# Antibody substitutions at a chemosensory protein interface

The target was a chemosensory protein: MQTRYALVLCCVVAACVAQTQRPPVSDSALEDALQDKRFIQRQLKCALGEAPCDPIGKRLKTLAPLVLRGACPQCTPQETKQIQRTLSYVQRNFPQQWAKIVRQYAG

The starting antibody Fv, numbered sequentially along each chain, was: VH: QVQLVQSGAEVKKPGASVKVSCKASGYDFTNSAIEWVRQAPRQGLEWMGEIFTASGNTRLNQKFKDRVTMTRDTSTSTVYMELSSLRSEDTAVYYCAREDFPDDEEYWGQGTLVTVSS VL: DIVMTQTPLSLSVTPGQPASISCRSSQSVVALSGVSDLYWYLHKPGQPPQLLIYEASKRASGVPDRFSGSGSGTDFTLKISRVEAEDVGVYYCMQSRYTPQTFGGGTKVEIK

The predicted pose of the binder on its target:
């Protein structure tokens, strides 16, 4: 269970990293993950070095530069749409963490 | 330092509305959500909802969805909780709260007593 | 709504002795990361609630190490290794995995 949920979030964030064989993430699983506000907040703080990272957060820090550059040559159209949904959600609800992440990881 | 300062106590009649304010300072106001929690006399804590201060998006406890409105004013770093159609069972201390990142720090307002009596 | 059931409803503890409070959720509160979105609060008279434990087992900033949390999924325990006078108040567990976030009914801790 825990590995499956961790893999779901990593697949969404990491879909641009060109992992070629992952279980598809359903749109409902994505929306459930986005509604887990405290989980999202912890991942953002971990990415910014403002909080300890759990195993998902450590993985996201490794992948964030690739995701932010849009480097996903093997993303399916569904994965691309899910990444866009996730990025829009973070940008809208956590704009200052978003700006810091872009500055830190996309440059 | 982070502070949440709430408006003062209010006495209301049944059927009226109350609007409680929560002014934040000491951090970037648009950085997180602010939650509202209440406690009626001799009762436990009850979550009412939250507002994302950057977007204005809310998540409300369905128990209150038709009677509660949460808004914010980013220019004054203030959130508001308005509860309408008040009943005697709405008598409670109302708290605003902000969770910091990570979850190891939380900041709470001092509480606002709302008394509903005829 | 997730129901959070605390036991006991009250404790009367001799200073220096341990205390243990149980919290059970009506369904799993495991977050996507695999940790439980389970929190413990202390509500002292005349003060707002204070966070003690987050993610079932992690102590919040400034909380003494005599407080510890354990459990996963649906069954959780808060332990106080040696109760002190300042620990008097009502303790609440809370889950944040699902909306609405819900609290347990509370456990009153007193010094006898």
């Amino acid at each position: 269970m825990q590995t499956r949920y961790a893999l779901v979030l990593c697949c969404v964030v990491a879909a641009c990293v060109a992992q070629t064989q992952r279980p598809p993430v359903s749109d409902s699983a994505l929306e459930d993950a986005l509604q887990d506000k405290r989980f999202i907040q912890r991942q953002l703080k971990c990415a910014l070095g403002e909080a300890p990272c759990d195993p998902i957060g450590k993985r996201l820090k490794t992948l964030a530069p690739l995701v932010l550059r849009g480097a996903c040559p093997q993303c399916t159209p569904q994965e691309t749409k899910q990444i866009q949904r996730t990025l829009s959600y973070v940008q809208r609800n956590f704009p200052q963490q978003w700006a810091k992440i872009v500055r830190q990881y996309a440059g | 330092q982070v502070q949440l300062v709430q408006s003062g106590a209010e006495v209301k009649k049944p059927g009226a509305s109350v609007k409680v304010s929560c002014k934040a300072s000491g951090y970037d106001f648009t950085n997180s959500a602010i939650e509202w929690v209440r406690q009626a006399p001799r009762q436990g804590l009850e979550w009412m909802g939250e507002i994302f201060t950057a977007s204005g998006n809310t998540r409300l406890n369905q128990k209150f969805k038709d009677r509660v409105t949460m808004t914010r004013d980013t220019s004054t770093s203030t959130v508001y909780m308005e509860l309408s159609s008040l009943r005697s069972e709405d008598t409670a201390v109302y708290y605003c709260a902000r969770e910091d990142f990570p979850d190891d720090e939380e900041y709470w307002g001092q509480g606002t007593l709302v008394t509903v009596s005829s | 709504d997730i129901v959070m059931t605390q036991t006991p409803l009250s404790l009367s503890v001799t200073p220096g002795q341990p205390a243990s409070i149980s919290c059970r959720s009506s369904q799993s509160v495991v977050a996507l990361s695999g940790v439980s979105d389970l929190y413990w609060y202390l509500h002292k008279p005349g003060q707002p609630p204070q966070l003690l434990i987050y993610e079932a087992s992690k102590r919040a900033s400034g909380v003494p190490d005599r407080f510890s949390g354990s459990g996963s999924g649906t069954d959780f325990t808060l332990k106080i290794s040696r109760v002190e006078a300042e620990d008097v108040g009502v303790y609440y567990c809370m889950q944040s995995r699902y909306t609405p976030q819900t609290f347990g009914g509370g456990t009153k801790v007193e010094i006898k």

All structures, and all judgements of whether a substitution strengthened, weakened or preserved binding, were computed rather than measured.

## The first light-chain loop and the heavy-chain loops

Round 1 changed light-chain valine 30 to leucine and serine 33 to threonine. Predicted affinity fell sharply, leaving the starting design as the incumbent, the best so far. Ser33 had rested against target Phe39, whereas Val30 had no stable contact. The variant could not be placed reliably on the target, so the loss went unexplained.

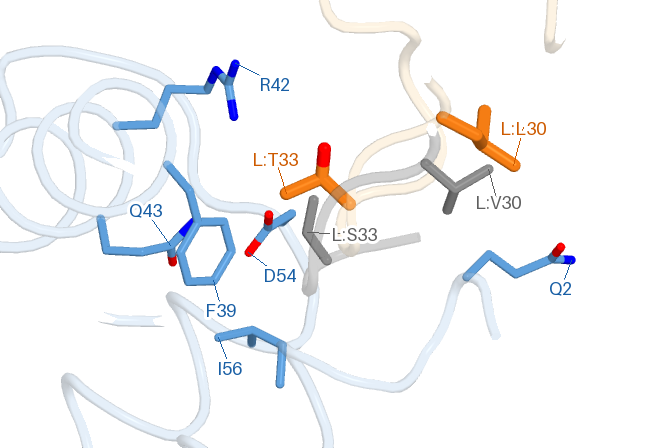
Light-chain valine 30 to leucine and serine 33 to threonine near target Phe39, with old side chains gray, new ones orange and target residues blue. In every panel, a dashed line is a polar contact in that particular model; the text counts only contacts that most of the models share.

Round 2 paired heavy-chain phenylalanine 52 to isoleucine with light-chain leucine 32 to proline, and greatly underperformed in silico. Phe52 had lain against target Lys37, Asn93 and Phe94, and Leu32 against target Tyr5, Ala33 and Phe39. Either packing patch may have suffered, although no dependable pose emerged.

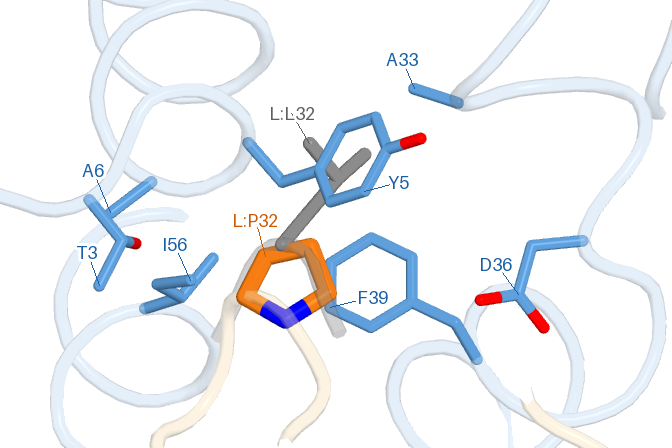
Light-chain leucine 32 to proline, with target Tyr5, Ala33 and Phe39.

In round 3, heavy-chain phenylalanine 52 to valine, asparagine 57 to glutamate and glutamate 99 to aspartate lowered predicted affinity steeply. Besides removing the aromatic ring, they altered residues that had hydrogen-bonded to target Asn93 (Asn57) and formed a salt bridge with target Arg38 (Glu99). The new geometry was uncertain, and no single substitution could be blamed.

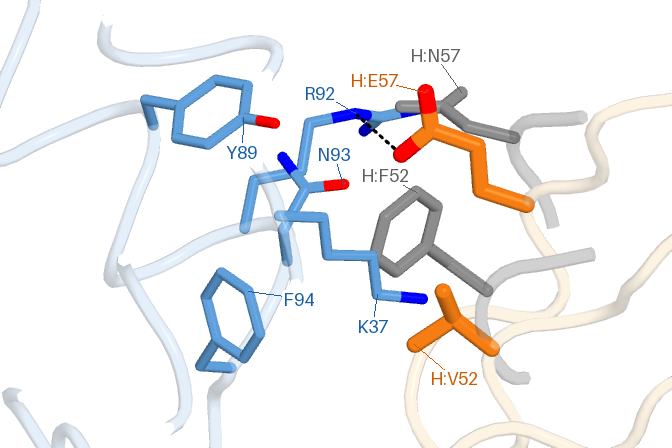
Heavy-chain phenylalanine 52 to valine and asparagine 57 to glutamate, with target Lys37, Asn93 and Phe94.

Round 4 combined heavy-chain asparagine 31 to glutamine with light-chain alanine 31 to glutamate and serine 33 to phenylalanine. Predicted affinity fell. Asn31 had hydrogen-bonded to target Gln97, while Ala31 grazed target Asp36 and Ser33 met target Phe39. All three side chains grew, but their new contacts could not be established.

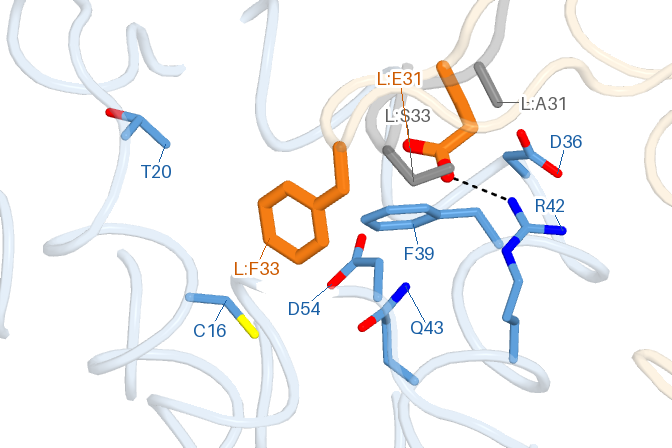
Light-chain alanine 31 to glutamate and serine 33 to phenylalanine, with target Asp36 and Phe39.

Round 5 introduced heavy-chain alanine 54 to glycine and serine 55 to histidine, plus light-chain glycine 34 to alanine, and underperformed badly in silico. Ala54 had packed against target Pro95 and Ser55 had hydrogen-bonded to target Asn93; Gly34 had no regular partner. Losing the methyl or hydroxyl group may have mattered, but the pose was unresolved.

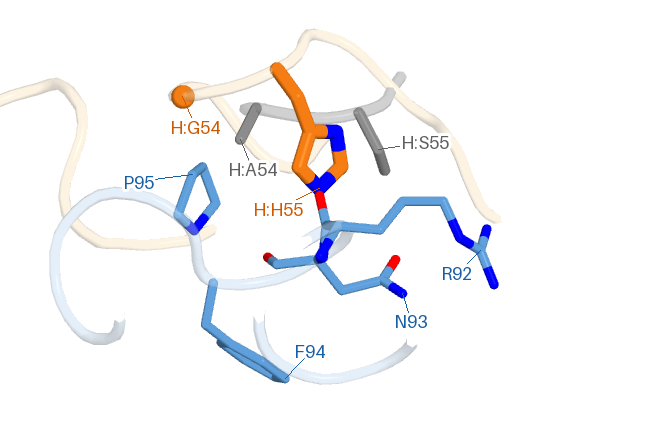
Heavy-chain alanine 54 to glycine and serine 55 to histidine, with target Asn93 and Pro95.

With heavy-chain glutamate 35 to tryptophan and serine 55 to glutamine in round 6, predicted affinity dropped heavily. Glu35 had formed salt bridges with target Lys37 and Arg38, which a bulky neutral ring cannot reproduce. The hydrogen bond to target Asn93 was also at risk, and no trustworthy model separated the effects.

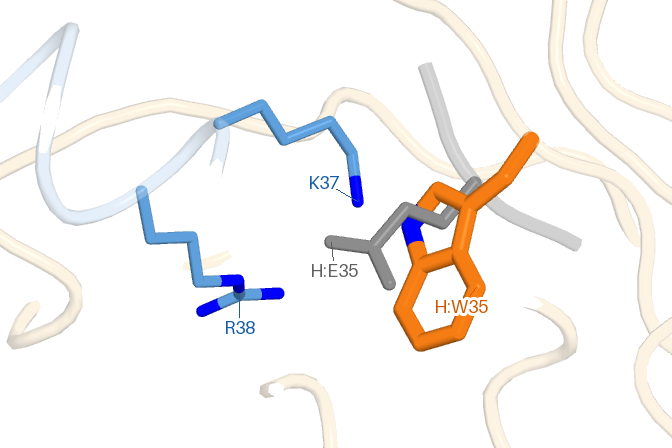
Heavy-chain glutamate 35 to tryptophan, with target Lys37 and Arg38.

Round 7, heavy-chain serine 32 to leucine and asparagine 57 to histidine, underperformed in silico. Ser32 had only brushed target Gln41, and Asn57 had bonded to target Asn93. Without a reliable pose, these contacts did not explain the decline.

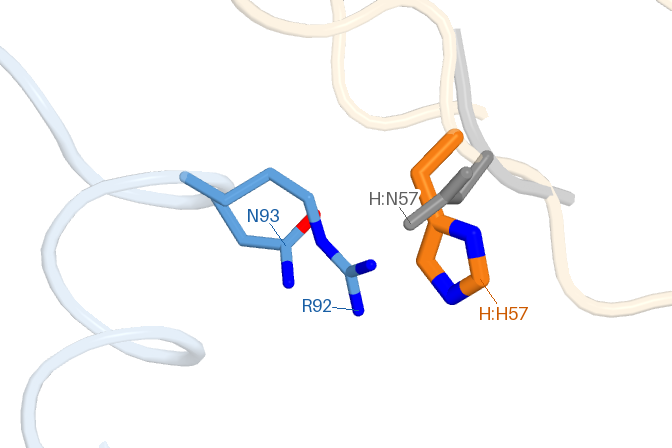
Heavy-chain asparagine 57 to histidine, with target Arg92 and Asn93.

Round 8 changed heavy-chain asparagine 57 to leucine and glutamate 99 to aspartate. Predicted affinity rose sharply, and this variant became the incumbent. Leu57 gave up the hydrogen bond to target Asn93, but Asp99 formed salt bridges with both target Lys37 and Arg38, where glutamate had engaged only Arg38. Heavy-chain Ser32 gained hydrogen bonds to target Gln41 and the Asn93 backbone, and heavy-chain Asn31 to the target Gln96 backbone. The shorter acid may have let the loops settle closer, although it was never tested alone and had not rescued round 3.

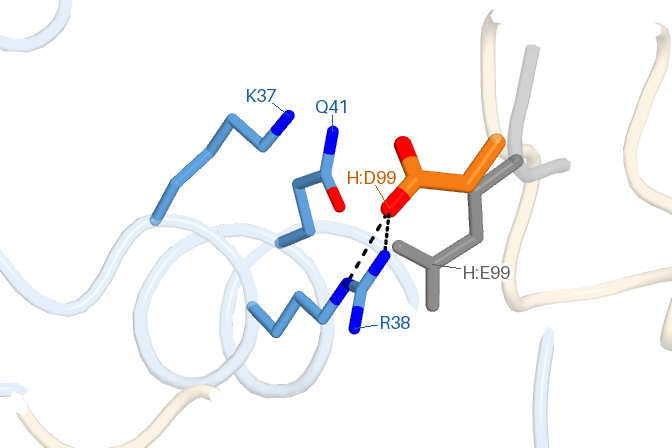
Heavy-chain glutamate 99 to aspartate, with target Lys37, Arg38 and Gln41.

## The loops surrounding the target's basic helix

Round 9 joined heavy-chain serine 32 to methionine with light-chain serine 33 to alanine and serine 96 to aspartate. It greatly underperformed the new incumbent in silico. Ala33 still met target Phe39, and Asp96 added a salt bridge to target Arg38, but heavy-chain Glu106 lost its own bridge to that arginine. Met32 touched target Gln41 without either of serine's hydrogen bonds. The added charge pair apparently did not offset these losses.

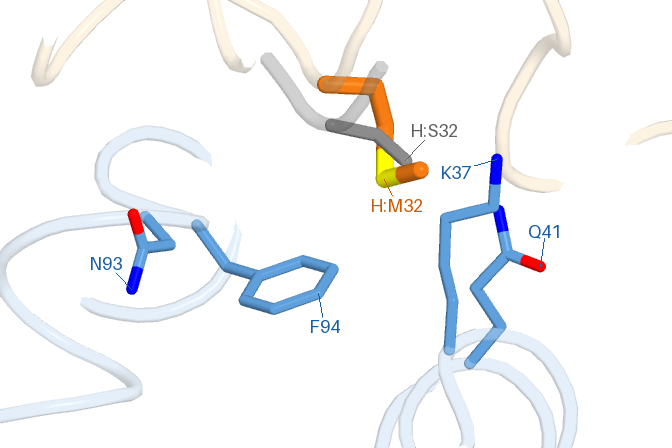
Heavy-chain serine 32 to methionine, with target Gln41, Asn93 and Phe94.

In round 10, light-chain alanine 31 to tryptophan and serine 33 to glutamine sent predicted affinity far lower. Ala31 had skimmed target Asp36, Phe39 and Arg42, with Ser33 against the same phenylalanine. Crowding by tryptophan was plausible, but the complex was too uncertain to show it.

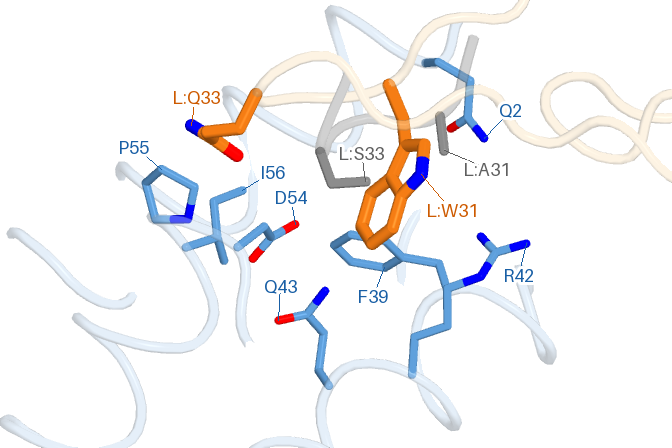
Light-chain alanine 31 to tryptophan and serine 33 to glutamine, with target Phe39 and Arg42.

Round 11 changed heavy-chain asparagine 31 to methionine, arginine 59 to tyrosine and aspartate 100 to tyrosine. Predicted affinity fell steeply. Met31 and Tyr59 preserved packing but forfeited hydrogen bonds, the former to target Gln96 and Gln97, the latter to target Gln35 and Tyr89. Position 100 made only marginal contact in either form, and heavy-chain Ser32 lost its hydrogen bonds. Packing seemed a poor replacement for this polar network.

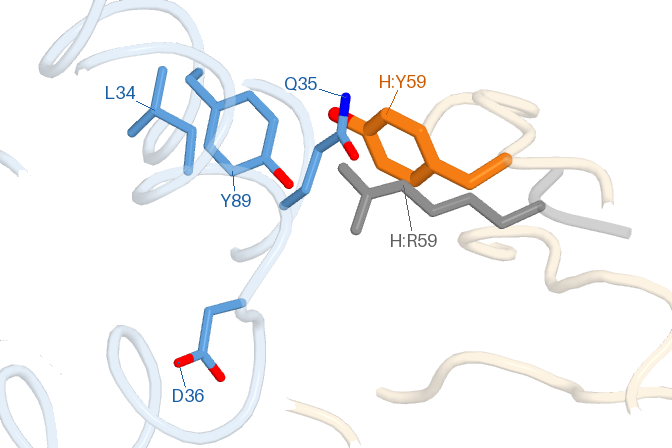
Heavy-chain arginine 59 to tyrosine, with target Gln35 and Tyr89.

Round 12 brought heavy-chain phenylalanine 101 to arginine and light-chain arginine 97 to histidine, and underperformed by a wide margin in silico. Phe101 had lain against target Arg38, Gln41 and Lys45, where another positive charge would probably be repelled. Mostly neutral histidine would also be unlikely to keep Arg97's salt bridge with target Asp32. No firm pose confirmed either inference.

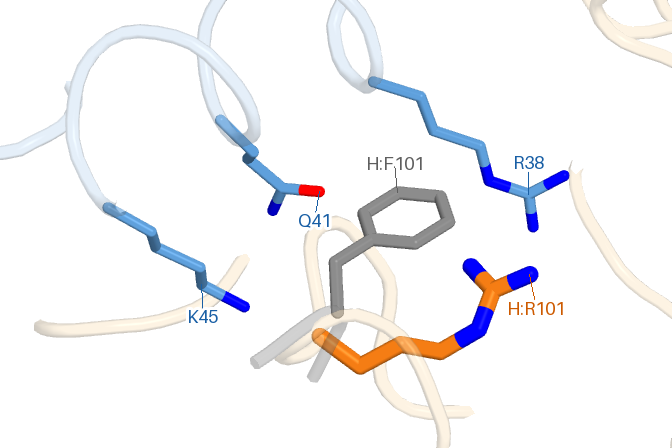
Heavy-chain phenylalanine 101 to arginine, overlaid on the incumbent's pose, with target Arg38, Gln41 and Lys45.

Heavy-chain phenylalanine 52 to isoleucine and leucine 57 to glutamate, in round 13, produced a large fall in predicted affinity. Leu57 had scarcely reached target Tyr89 and Asn93, whereas Phe52 covered target Lys37, Asn93 and Phe94. Every variant lacking that ring fared badly and lacked a credible pose, suggesting that it mattered, although it was never replaced alone.

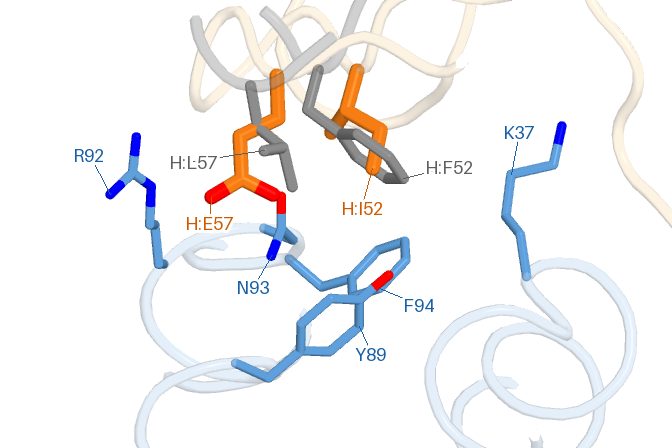
Heavy-chain phenylalanine 52 to isoleucine and leucine 57 to glutamate, with target Tyr89, Asn93 and Phe94.

Round 14 combined heavy-chain aspartate 28 to tyrosine with light-chain serine 96 to isoleucine, and underperformed severely in silico. The new residues still packed against target Gln96 and Arg38, respectively. However, Asp28's hydrogen bond to that glutamine disappeared, as did those gained in round 8, which may account for the decline.

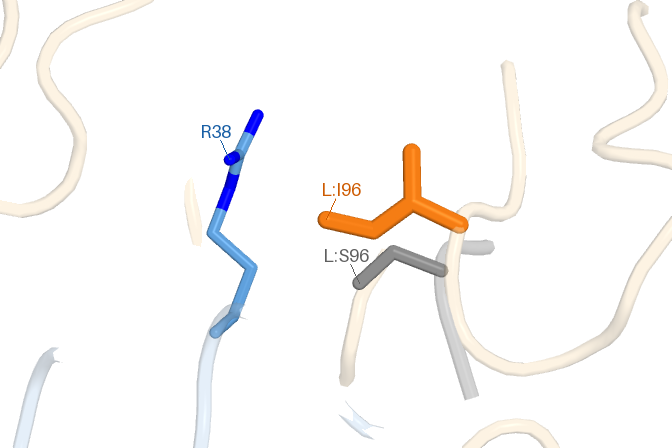
Light-chain serine 96 to isoleucine, with target Arg38.

## The surface around target Arg42 and Lys45

Round 15 changed light-chain serine 33 to aspartate and threonine 99 to leucine. Predicted affinity rose, and both substitutions were carried forward. Asp33 kept the contact with target Phe39 and added a salt bridge to target Arg42, which the neutral residues tried there could not supply. Leu99 packed against target Gln35, which threonine had hardly reached. Either gain may have outweighed the lost contact between light-chain Ser96 and target Arg38.

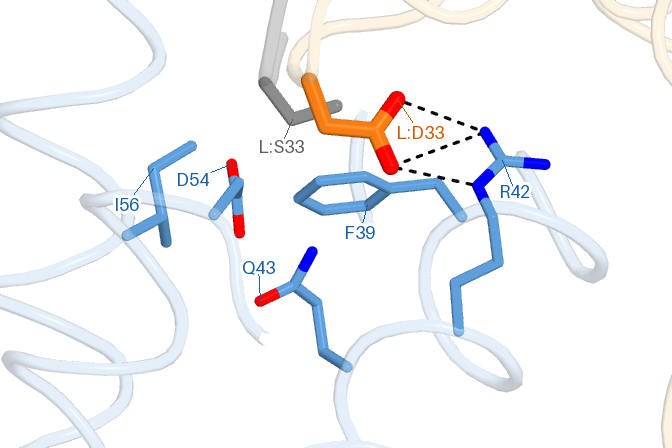
Light-chain serine 33 to aspartate, with target Phe39 and Arg42.

Round 16 combined heavy-chain proline 102 to aspartate and aspartate 103 to leucine with light-chain glutamine 101 to tyrosine. It outperformed the incumbent in silico and replaced it. Both former heavy-chain residues had merely grazed target Lys45. Asp102 now formed a salt bridge with it, despite lying near target Glu50, and Leu103 packed along target Arg38, Gln41, Arg42 and Lys45, whose long side chains offer nonpolar surface. Tyr101 only brushed target Lys37. Together, the gains apparently outweighed losing the hydrogen bonds acquired in round 8.

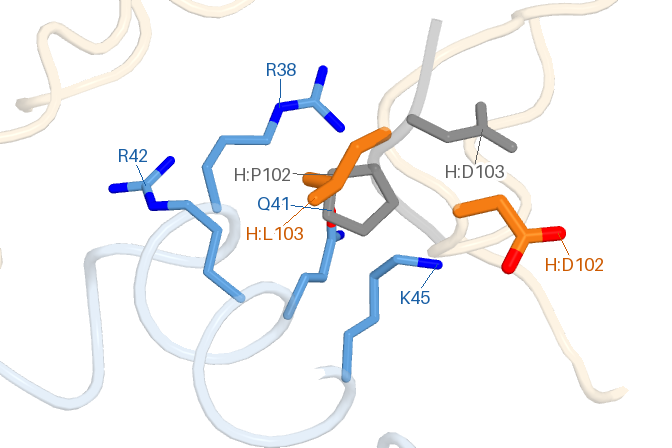
Heavy-chain proline 102 to aspartate and aspartate 103 to leucine, with target Arg38, Gln41, Arg42 and Lys45.

In round 17, light-chain leucine 32 to phenylalanine and aspartate 33 to valine reduced predicted affinity. Leu32 had nestled among target Tyr5, Ala6, Ala33 and Phe39, but Phe32 lay against target Asp54 instead. Val33 lost both the packing with target Phe39 and the salt bridge to target Arg42, so the loop seemed to have surrendered two anchors.

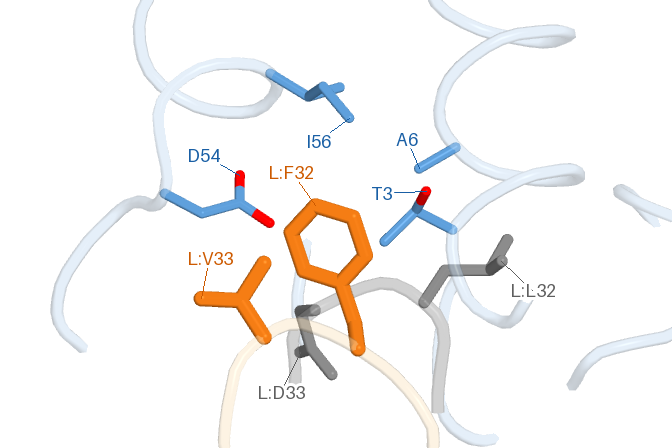
Light-chain leucine 32 to phenylalanine and aspartate 33 to valine near target Ala6 and Asp54, with the old binder overlaid on the new pose.

Round 18 changed heavy-chain glutamate 35 to aspartate, serine 55 to glutamine and phenylalanine 101 to asparagine, and underperformed in silico. Asp35 preserved the salt bridge with target Lys37. Gln55, however, lost the hydrogen bond to target Asn93, and Asn101 lacked the ring's packing against target Gln41, Phe94 and Gln97. These losses probably exceeded the contacts regained by heavy-chain Asn31 and Ser32.

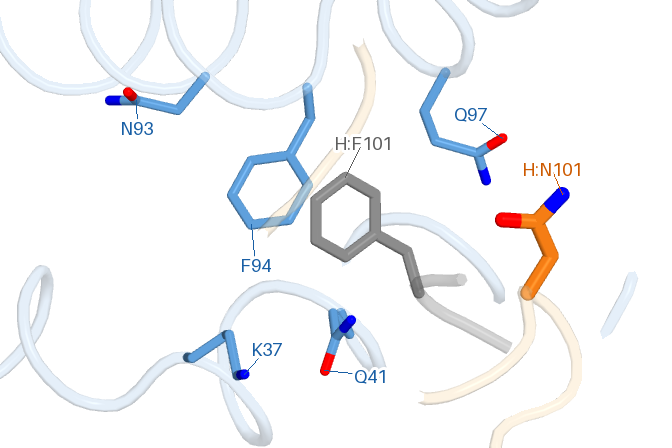
Heavy-chain phenylalanine 101 to asparagine, with target Gln41, Phe94 and Gln97.

## The interface as a whole

The round 16 design was the best overall, with predicted affinity far above that of the start. It carried heavy-chain Leu57, Asp99, Asp102 and Leu103, and light-chain Asp33, Leu99 and Tyr101.

Its sequence was: VH: QVQLVQSGAEVKKPGASVKVSCKASGYDFTNSAIEWVRQAPRQGLEWMGEIFTASGLTRLNQKFKDRVTMTRDTSTSTVYMELSSLRSEDTAVYYCARDDFDLDEEYWGQGTLVTVSS VL: DIVMTQTPLSLSVTPGQPASISCRSSQSVVALDGVSDLYWYLHKPGQPPQLLIYEASKRASGVPDRFSGSGSGTDFTLKISRVEAEDVGVYYCMQSRYLPYTFGGGTKVEIK

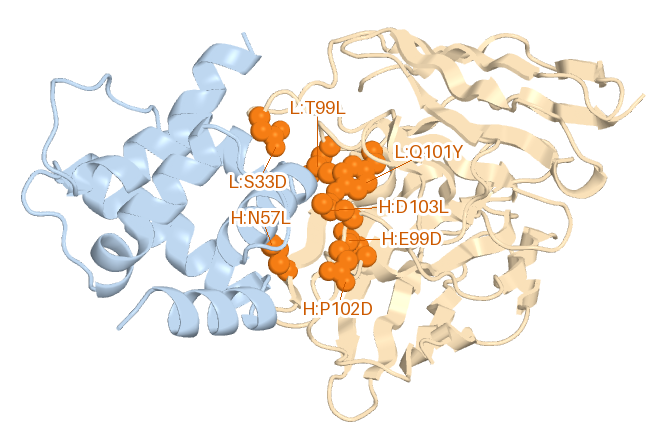
The final complex, with the target pale blue, the binder pale orange and side chains differing from the start as orange spheres.

The predictions favored acids facing the target's basic helix: heavy-chain Glu35, Glu50 and Asp99 at target Lys37; heavy-chain Asp99 and Glu106 at target Arg38; light-chain Asp33, Asp37 and Glu55 at target Arg42; and heavy-chain Asp102 at target Lys45. Light-chain Arg97 supplied the opposite charge for target Asp32 and Asp36.

They also favored aromatic rings at heavy-chain 52 and 101 beside target Phe94, leucine at heavy-chain 103 along the helix, and leucine at light-chain 32 by target Phe39. Hydrogen-bonding side chains were preferred at heavy-chain 28, 31, 55 and 59, facing target Gln96, Gln97, Asn93 and Gln35.

Because substitutions always came in groups, these preferences remained inferences. With that limit, the predictions argued against removing the rings, adding positive charge beside the basic helix, enlarging heavy-chain Ser32 or light-chain Ala31, and trading the hydrogen-bonding side chains for bulk.